Substitutions in a nanobody against a Flavobacteriales lipoprotein

The target was a lipoprotein from Flavobacteriales: MKNLITAIAITTLVVSCSKKDAQSTANQSDSTKIVDSINAARTKINDSIKAKNSENNFKDFSGDHKFTYQSQNSSTKTGSVNFKKMGRDDYDVSGSIKSGEISVTIKGSAVVVSPKHLNFTGEITQSISSDNNGKPYTRKGTKTFMSKDGGKTWRLQDMVNGSGFVDYIDIHF

The starting nanobody, numbered sequentially rather than by an antibody scheme, was: QVQLQESGGGLVQAGGSLRLSCAASGSIDSDDPMGWYRQAPGKQREFVAISLERGTKYAGSVKGRFTISRDNAKNTVYLQMNSLEPEDTAVYYCNVNGPPGSYWGQGTQVTVSA

The two are predicted to dock like this:
């Protein structure tokens, strides 16, 4: 019944019925186009506001970066860490180093809070035979990574391992 | 290059006190971790205390008895050791961690007699 426009050839009386149905169908089609146009415009505005509110104040950590572990008595071990942007200066973080018997994992979230400071919240677990009597050692809670070289290297400030020695855990750009 | 010189070790009776000092020469940052470790005969070197940019940490066996402090103007770290026990007998080593690496002193002997 939506397409009684074809009754235009029934022009006098059926045209009135066809015209009414055609206008109703046309008005419904026009209403659908108007609603769709409004929804498209709203979506575009909302996407623009979301994009602007997600703009970083500080360095962009998005993507994969070199992730290193170094103890006082060993060579640097290398892996990767991923930062998935979740909002303004805000990231989900996951990464690992796996090198022979050495394993380091990082999982949590991070916020860049200055040109030199990244606050990570979550867990960093290391399994290193010379640490913690060979048992896993986990750093939990909120930890700071800090850069002293203009953002090229970001060093975990909770540097003391399970045996009390200083180890370096670094993110490199 | 960093050089470390410990001082203040000696012989003390149980229940007594000693204050160790470690003076660093060369290029160190006030943020560079400085700490104390000890080694008893036949044992591995173990953690005692460390001064970090934003706080201190202690081994469980010395917490409440030992206090680490730092004078950045003198590049010196101190270990105040109170209520000493014979089990605290060891060579005490100072450590500084900064670019490009880790530096150790030669150590100072602490002996606690019963």
């Amino acid at each position: 019944m939506k397409n009684l426009i074809t009754a235009i050839a029934i022009t006098t009386l059926v045209v009135s019925c066809s015209k009414k149905d055609a206008q109703s169908t046309a008005n419904q089609s026009d209403s659908t186009k108007i609603v769709d146009s409004i929804n498209a415009a709203r979506t575009k505005i909302n996407d623009s506001i979301k994009a602007k509110n997600s703009e970083n104040n500080f360095k962009d950590f998005s993507g994969d970066h070199k992730f290193t572990y170094q103890s006082q008595n060993s060579s640097t071990k290398t892996g990767s860490v991923n930062f998935k942007k979740m909002g303004r200066d805000d990231y989900d973080v996951s990464g690992s180093i796996k090198s022979g018997e050495i394993s380091v994992t990082i999982k949590g979230s991070a916020v860049v809070v200055s040109p030199k400071h990244l606050n990570f919240t979550g867990e960093i677990t290391q399994s290193i035979s010379s640490d913690n009597n060979g048992k896993p050692y986990t750093r939990k809670g909120t930890k700071t990574f800090m850069s002293k070289d203009g953002g090229k290297t970001w060093r975990l400030q909770d540097m003391v391992n399970g045996s009390g020695f200083v180890d370096y855990i670094d993110i490199h750009f | 290059q960093v050089q470390l010189q410990e001082s203040g070790g000696g012989l003390v009776q149980a229940g007594g006190s000693l204050r160790l000092s470690c003076a660093a020469s060369g290029s160190i940052d006030s943020d560079d971790p400085m700490g104390w470790y000890r080694q008893a005969p036949g044992k591995q070197r173990e953690f005692v205390a460390i001064s970090l940019e934003r706080g201190t940490k202690y081994a469980g066996s010395v917490k409440g008895r030992f206090t680490i402090s730092r004078d950045n103007a003198k590049n010196t770290v101190y270990l105040q050791m109170n209520s000493l026990e014979p089990e605290d007998t060891a060579v005490y080593y100072c450590n500084v961690n900064g670019p490009p690496g880790s530096y150790w002193g030669q150590g100072t002997q602490v002996t606690v007699s019963a």

All structures and binding outcomes here were predicted from models of the complex, not measured.

1. The first trial changed Asn97 to Tyr in the binder's CDR3, where the asparagine hydrogen-bonded to target Gln72 and lay against Val166. Predicted binding was weaker, so the starting design remained the baseline. The variant could not be placed reliably on the target, perhaps because a bulky ring was hard to fit among these particular neighbours.

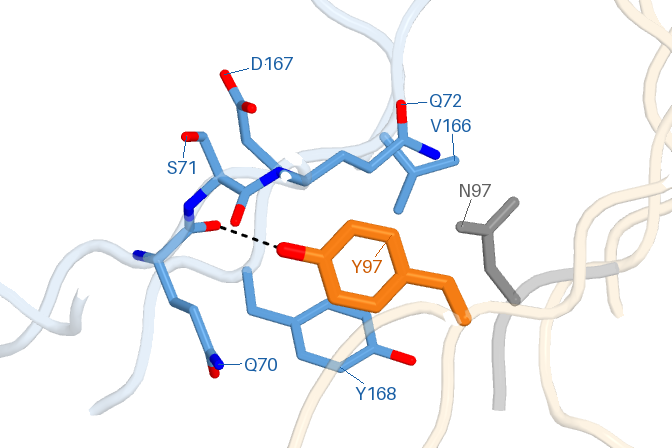
Asn97 to Tyr, with the old side chain gray, the new one orange, and target residues including Gln72, Val166 and Tyr168 blue. These views use one predicted model apiece and draw its polar contacts as dashes; the text follows the consensus of the predictions, so the two can differ.

2. Next came Leu52 to Tyr and Arg54 to Glu in CDR2, with Ser102 to Asn in CDR3. Leu52 had touched target Val160, Arg54 had no lasting partner, and Ser102 had hydrogen-bonded to target Gln72. The modelled interaction got much stronger, and this design became the baseline. Tyr52 stayed on Val160, while Glu54 formed a salt bridge with target Lys143, despite lying against the like-charged Asp158. Asn102 kept the Gln72 bond and added a backbone hydrogen bond to target Tyr168, and binder Asn97 switched its bond from Gln72 to Tyr168. The new polar pairings probably helped, though no substitution was tested alone.

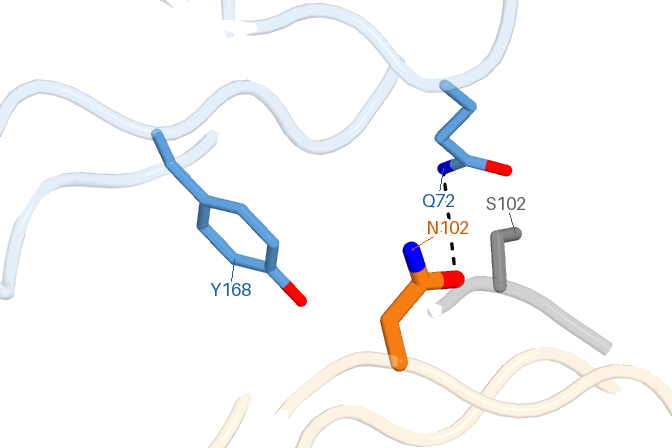
Ser102 to Asn, beside target Gln72 and Tyr168.

3. This trial combined Asp29 to Ser in CDR1 with Pro99 to Ala and Pro100 to Ile in CDR3. Asp29 had formed a salt bridge with target Lys148, Pro99 had rested on that lysine, and Pro100 had grazed target Arg155. The variant was much less likely to bind, by the model, and was dropped. No dependable complex emerged; removing both prolines may have left CDR3 too flexible.

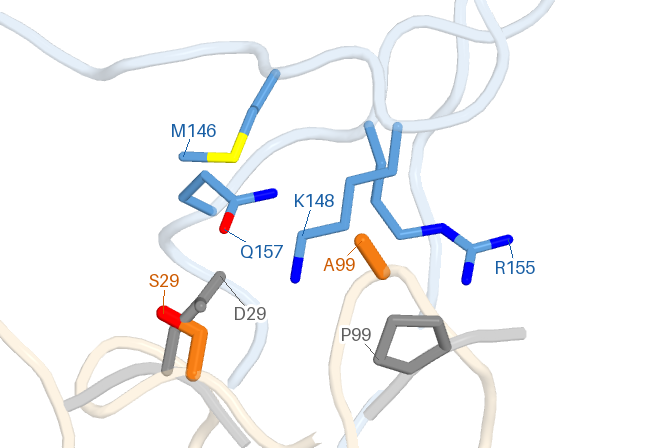
Pro99 to Ala and Asp29 to Ser, overlaid on the baseline pose near target Lys148 and Arg155.

4. A single substitution, Ile50 to Thr, altered a CDR2 residue that sat against target Val160. It was predicted to bind far worse, and isoleucine stayed. The model found no convincing bound position. Threonine is smaller and more polar, so it plausibly made a poor partner for a hydrophobic valine.

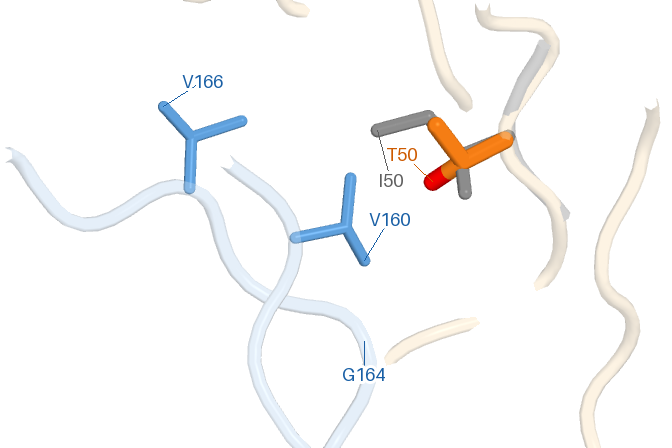
Ile50 to Thr, overlaid on the baseline pose near target Val160, Gly164 and Val166.

5. All three CDRs changed together through Pro33 to Phe, Lys57 to Thr and Gly101 to Gln. On the target, Pro33 had contacted Met159 and Val166, Lys57 had touched Val160 and hydrogen-bonded to the Asn161 backbone, and Gly101 had brushed Tyr168. Predicted binding was much weaker, leaving the baseline in place. Without a trustworthy structure the cause was unclear, though phenylalanine may have crowded the loop where the compact proline had fitted.

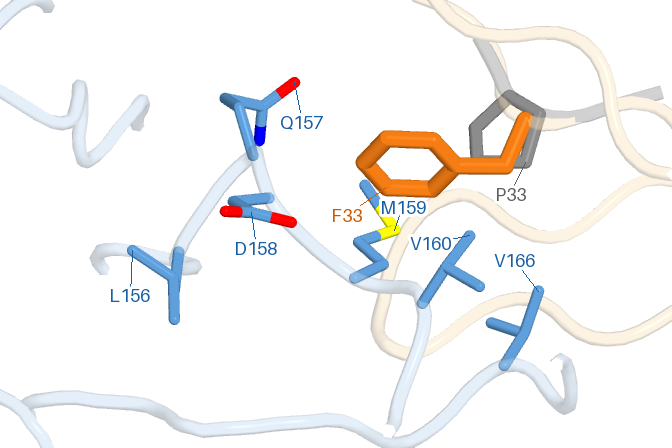
Pro33 to Phe, overlaid on the baseline pose near target Met159, Val160 and Val166.

6. Asp29 to Ser was now joined by Tyr52 to Leu and Glu53 to Asp in CDR2. The old residues had met target Lys148, Val160 and Gln157, respectively. This design was expected to be a far weaker binder and was set aside. Its placement was uncertain, so contacts could not explain the loss. Leucine had reached Val160 in the starting design, which argued against a simple misfit there.

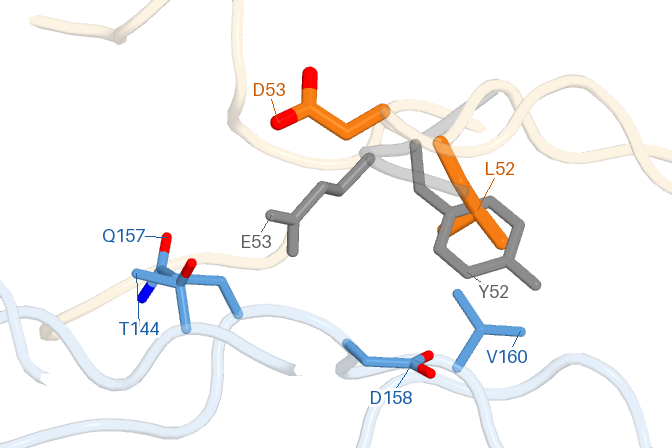
Glu53 to Asp and Tyr52 to Leu, overlaid on the baseline pose near target Gln157, Asp158 and Val160.

7. Asp29 to Glu lengthened the CDR1 acid that paired with target Lys148. Predicted binding was about the same, and the baseline kept aspartate. Glu29 only grazed the lysine, suggesting that this particular salt bridge was dispensable, perhaps because binder Asp32 also paired with Lys148.

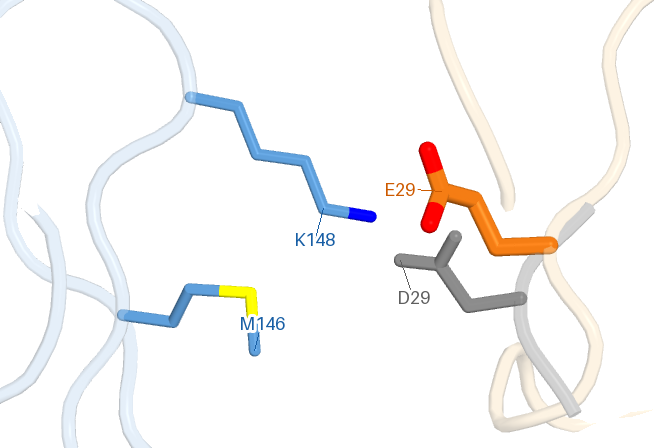
Asp29 to Glu, beside target Met146 and Lys148.

8. Asn102 to Asp put a charge on the CDR3 residue that lay against target Gln72, hydrogen-bonded to it, and bonded through its backbone to target Tyr168. The modelled interaction got much weaker, so asparagine was retained. Asp102 touched and hydrogen-bonded to Tyr168 but no longer engaged Gln72. The two side chains are nearly the same size, so the likely cost was the lost Gln72 bond or a charge left without a positive partner.

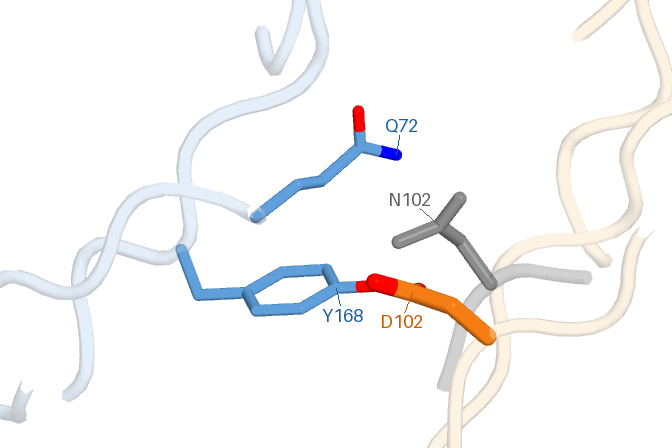
Asn102 to Asp, beside target Gln72 and Tyr168.

9. Ile50 to Val trimmed one carbon from a CDR2 side chain touching target Val160. The variant was predicted to bind worse and was not kept. Val50 still reached Val160, presumably less snugly. Together with the larger loss for threonine, this suggested that both size and hydrophobicity mattered here.

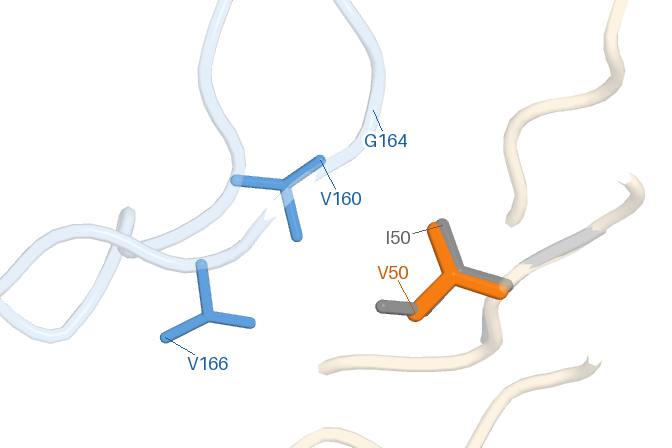
Ile50 to Val, beside target Val160, Gly164 and Val166.

10. Within CDR2, Ile50 to Met came with Glu53 to Lys and Glu54 to Ser. Ile50 and Glu53 had leaned on target Val160 and Gln157, and Glu54 had formed the salt bridge to target Lys143. By the model, binding was far less likely, and the baseline stood. No reliable arrangement was found. Replacing both acids, one with a positive residue, may have made the loop a poor match for Lys143, although methionine could also have contributed.

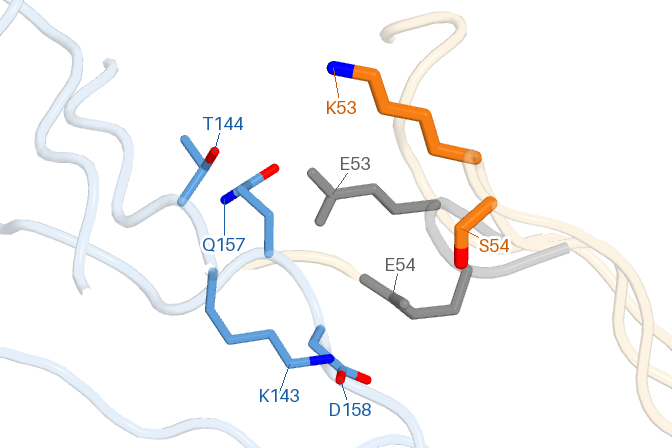
Glu54 to Ser and Glu53 to Lys, overlaid on the baseline pose near target Lys143, Gln157 and Asp158.

11. Asp32 to Thr replaced a CDR1 residue that formed a salt bridge with target Lys148. Predicted binding was far weaker, and aspartate stayed. Thr32 made no persistent contact, and binder Asn102 no longer pressed against target Gln72. Binder Asp31 took up a bridge to Lys148, apparently without compensating, so the placement of the charge seemed to matter.

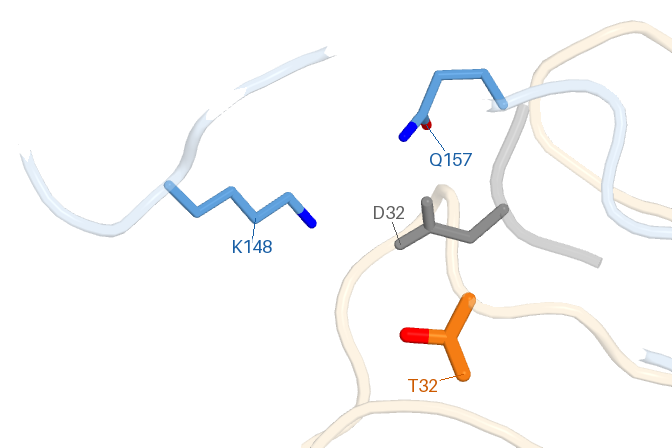
Asp32 to Thr, beside target Lys148 and Gln157.

12. Pro99 to Phe changed the CDR3 residue resting on target Lys148. The result was expected to be a stronger binder and became the baseline. Phe99 kept that contact and also reached target Met146 and Arg155, although binder Asn102 lost its close fit against target Gln72. An aromatic ring can lie along methionine and the carbon stems of lysine and arginine, and that broader coverage probably explained the gain.

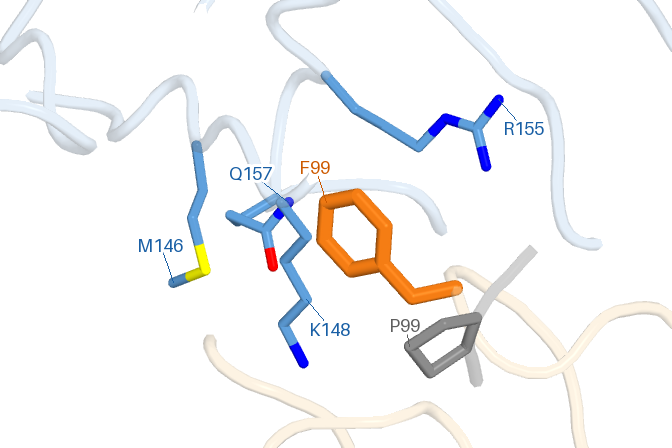
Pro99 to Phe, beside target Met146, Lys148 and Arg155.

13. Tyr52 to His in CDR2 accompanied Asn97 to Tyr and Gly101 to Leu in CDR3. On the target, Tyr52 had touched Asp158 and Val160, Asn97 had touched Val166 and hydrogen-bonded to Tyr168, and Gly101 had skimmed Tyr168. The design was predicted to bind much worse and was discarded. It yielded no credible complex; two enlarged CDR3 residues may have competed for room near Tyr168.

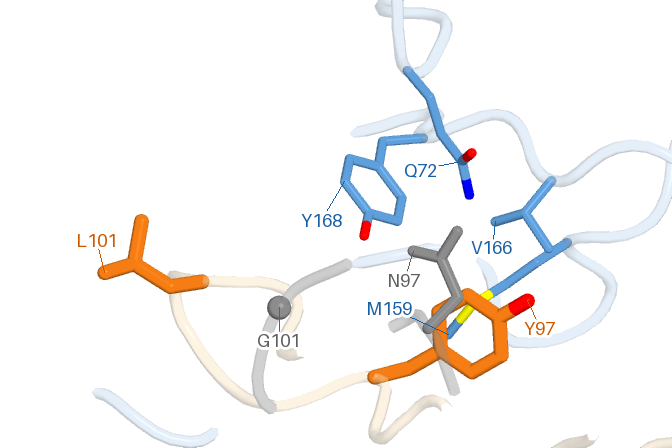
Asn97 to Tyr and Gly101 to Leu, beside target Gln72, Met159, Val166 and Tyr168.

14. Asn97 to Tyr was then made alone, replacing the side chain that met target Val166 and bonded to Tyr168. The modelled interaction got far weaker, and the baseline held. Again the binder had no well-defined position. With these neighbours, tyrosine seemingly could not make up for the asparagine's contacts.

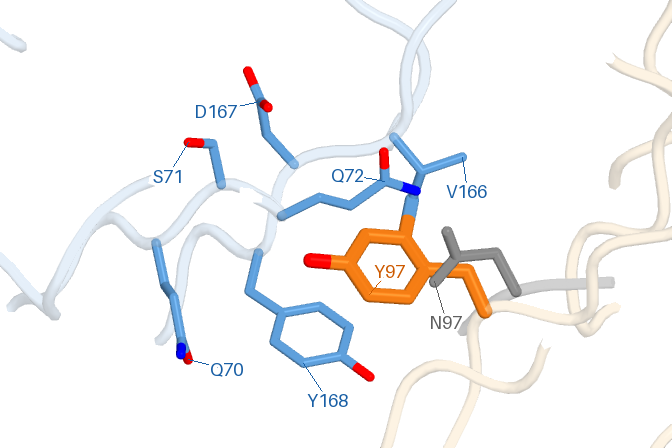
Asn97 to Tyr, beside target Gln72, Val166 and Tyr168.

15. Asp31 to Tyr in CDR1 was combined with Asn97 to Tyr and Asn102 to Thr in CDR3. Asp31 had no stable partner, Asn97 had contacted target Val166 and Tyr168, and Asn102 had hydrogen-bonded to target Gln72. This design was more likely to bind, by the model, and all three substitutions entered the baseline. Tyr97 hydrogen-bonded to target Arg155 and lay against Met159 and Tyr168. Thr102 kept the Gln72 bond, fitted against target Gln72 and Val166, and bonded through its backbone to Tyr168. Hydrogen bonds also appeared from binder Glu53, Pro100 and Trp104, while Phe99 left target Met146 and Arg155. Since Tyr31 made no lasting contact, threonine may have been what let Tyr97 settle, by taking over the Val166 contact, but that pair was not isolated.

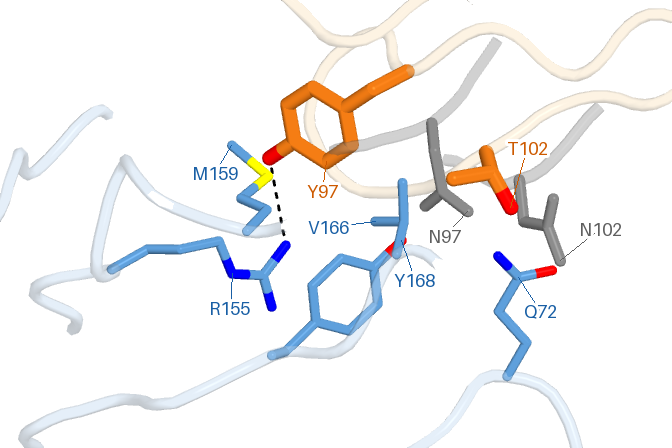
Asn97 to Tyr and Asn102 to Thr, beside target Gln72, Arg155, Met159, Val166 and Tyr168.

16. Lys57 to Tyr in CDR2 came with Gly101 to Thr and Thr102 to Ser in CDR3. On the target, Lys57 had bonded to the Asn161 backbone, Gly101 had brushed Tyr168, and Thr102 had engaged Gln72, Val166 and Tyr168. Predicted binding was much weaker, so none was kept. The binder shifted: Tyr57 found no steady partner, Thr101 and Ser102 only grazed Tyr168, and Glu53 lost target Gln157 and Asp158. Anchors in both loops appeared to have loosened together.

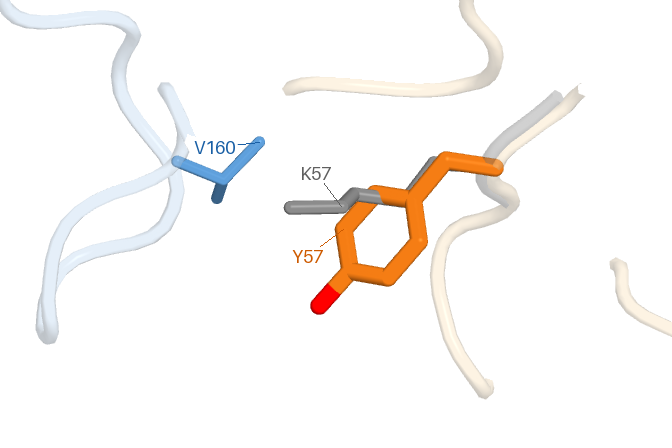
Lys57 to Tyr near target Val160, with the old binder overlaid on the new pose.

17. Ile50 to Val in CDR2 was tried with Tyr97 to Phe and Pro100 to Val in CDR3. Ile50 had touched target Val160, Tyr97 had lain on target Met159 and Tyr168, and both Tyr97 and the Pro100 backbone had hydrogen-bonded to target Arg155. The variant was expected to be a much weaker binder and was dropped. Its bound geometry was unresolved. Losing the tyrosine hydroxyl may have mattered, but Val50 had already been unfavorable alone.

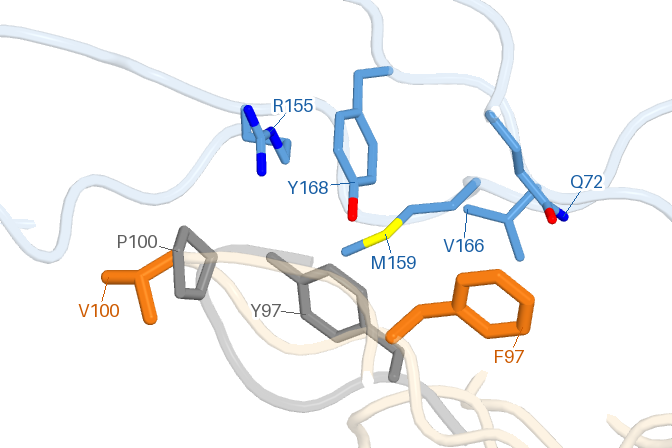
Tyr97 to Phe and Pro100 to Val, beside target Arg155, Met159 and Tyr168.

18. Tyr31 to Val, Glu54 to Arg and Gly101 to Ser altered one residue in each CDR. Tyr31 had no regular contact, Glu54 had paired with target Lys143 beside Asp158, and Gly101 had skimmed target Tyr168. The design was predicted to bind far worse, leaving the baseline unchanged. Val31 and Ser101 gained no contacts, while Arg54 formed a salt bridge with Asp158 but sat close to the positive Lys143. Pairing with the lysine may have been worth more than pairing with the aspartate, though the other substitutions could have altered loop shape.

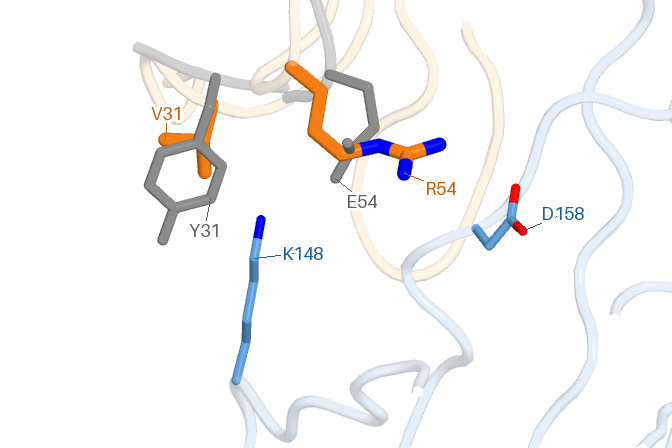
Glu54 to Arg and Tyr31 to Val near target Lys148 and Asp158, with the old binder overlaid on the new pose.

The best design came from trial 15 and was predicted to bind far better than the start, with a confidently modelled interface. It carried Asp31 to Tyr, Leu52 to Tyr, Arg54 to Glu, Asn97 to Tyr, Pro99 to Phe and Ser102 to Thr.

Its sequence was: QVQLQESGGGLVQAGGSLRLSCAASGSIDSYDPMGWYRQAPGKQREFVAISYEEGTKYAGSVKGRFTISRDNAKNTVYLQMNSLEPEDTAVYYCNVYGFPGTYWGQGTQVTVSA

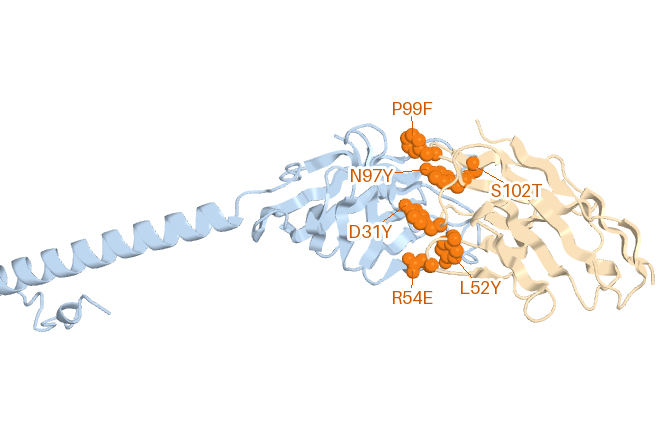
The whole final complex, with the target pale blue, the binder pale orange, and side chains that differ from the start as orange spheres.

Overall, the predictions favored a binder that enclosed the target loop from Gln157 to Val166. Binder Pro33, Ile50 and Tyr52 gathered around target Val160, while framework Tyr37 and Phe47 met target Gly164 and Phe165, and binder Glu53 and Lys57 hydrogen-bonded to the loop's backbone. Position 50 did best with isoleucine's hydrophobic bulk. Around this core, the model favored acids facing target lysines: Glu54 at Lys143, although it was never changed alone, and Asp32 near Lys148, although Asp29 held that bridge in the final complex. In CDR3 it favored an aromatic ring at 99 against Lys148, a neutral hydrogen-bonding residue at 102 against target Gln72, and tyrosine at 97 reaching target Arg155, the last only in the company of Thr102 and Tyr31.

The predictions argued against a smaller or polar residue at 50, removing the acid at 32, adding one at 102, or introducing Tyr97 alone. Every variant that replaced binder Pro33, Glu53, Lys57, Pro100 or Gly101 also fared much worse in the model, but always alongside other substitutions, so the case for preserving those residues was less direct.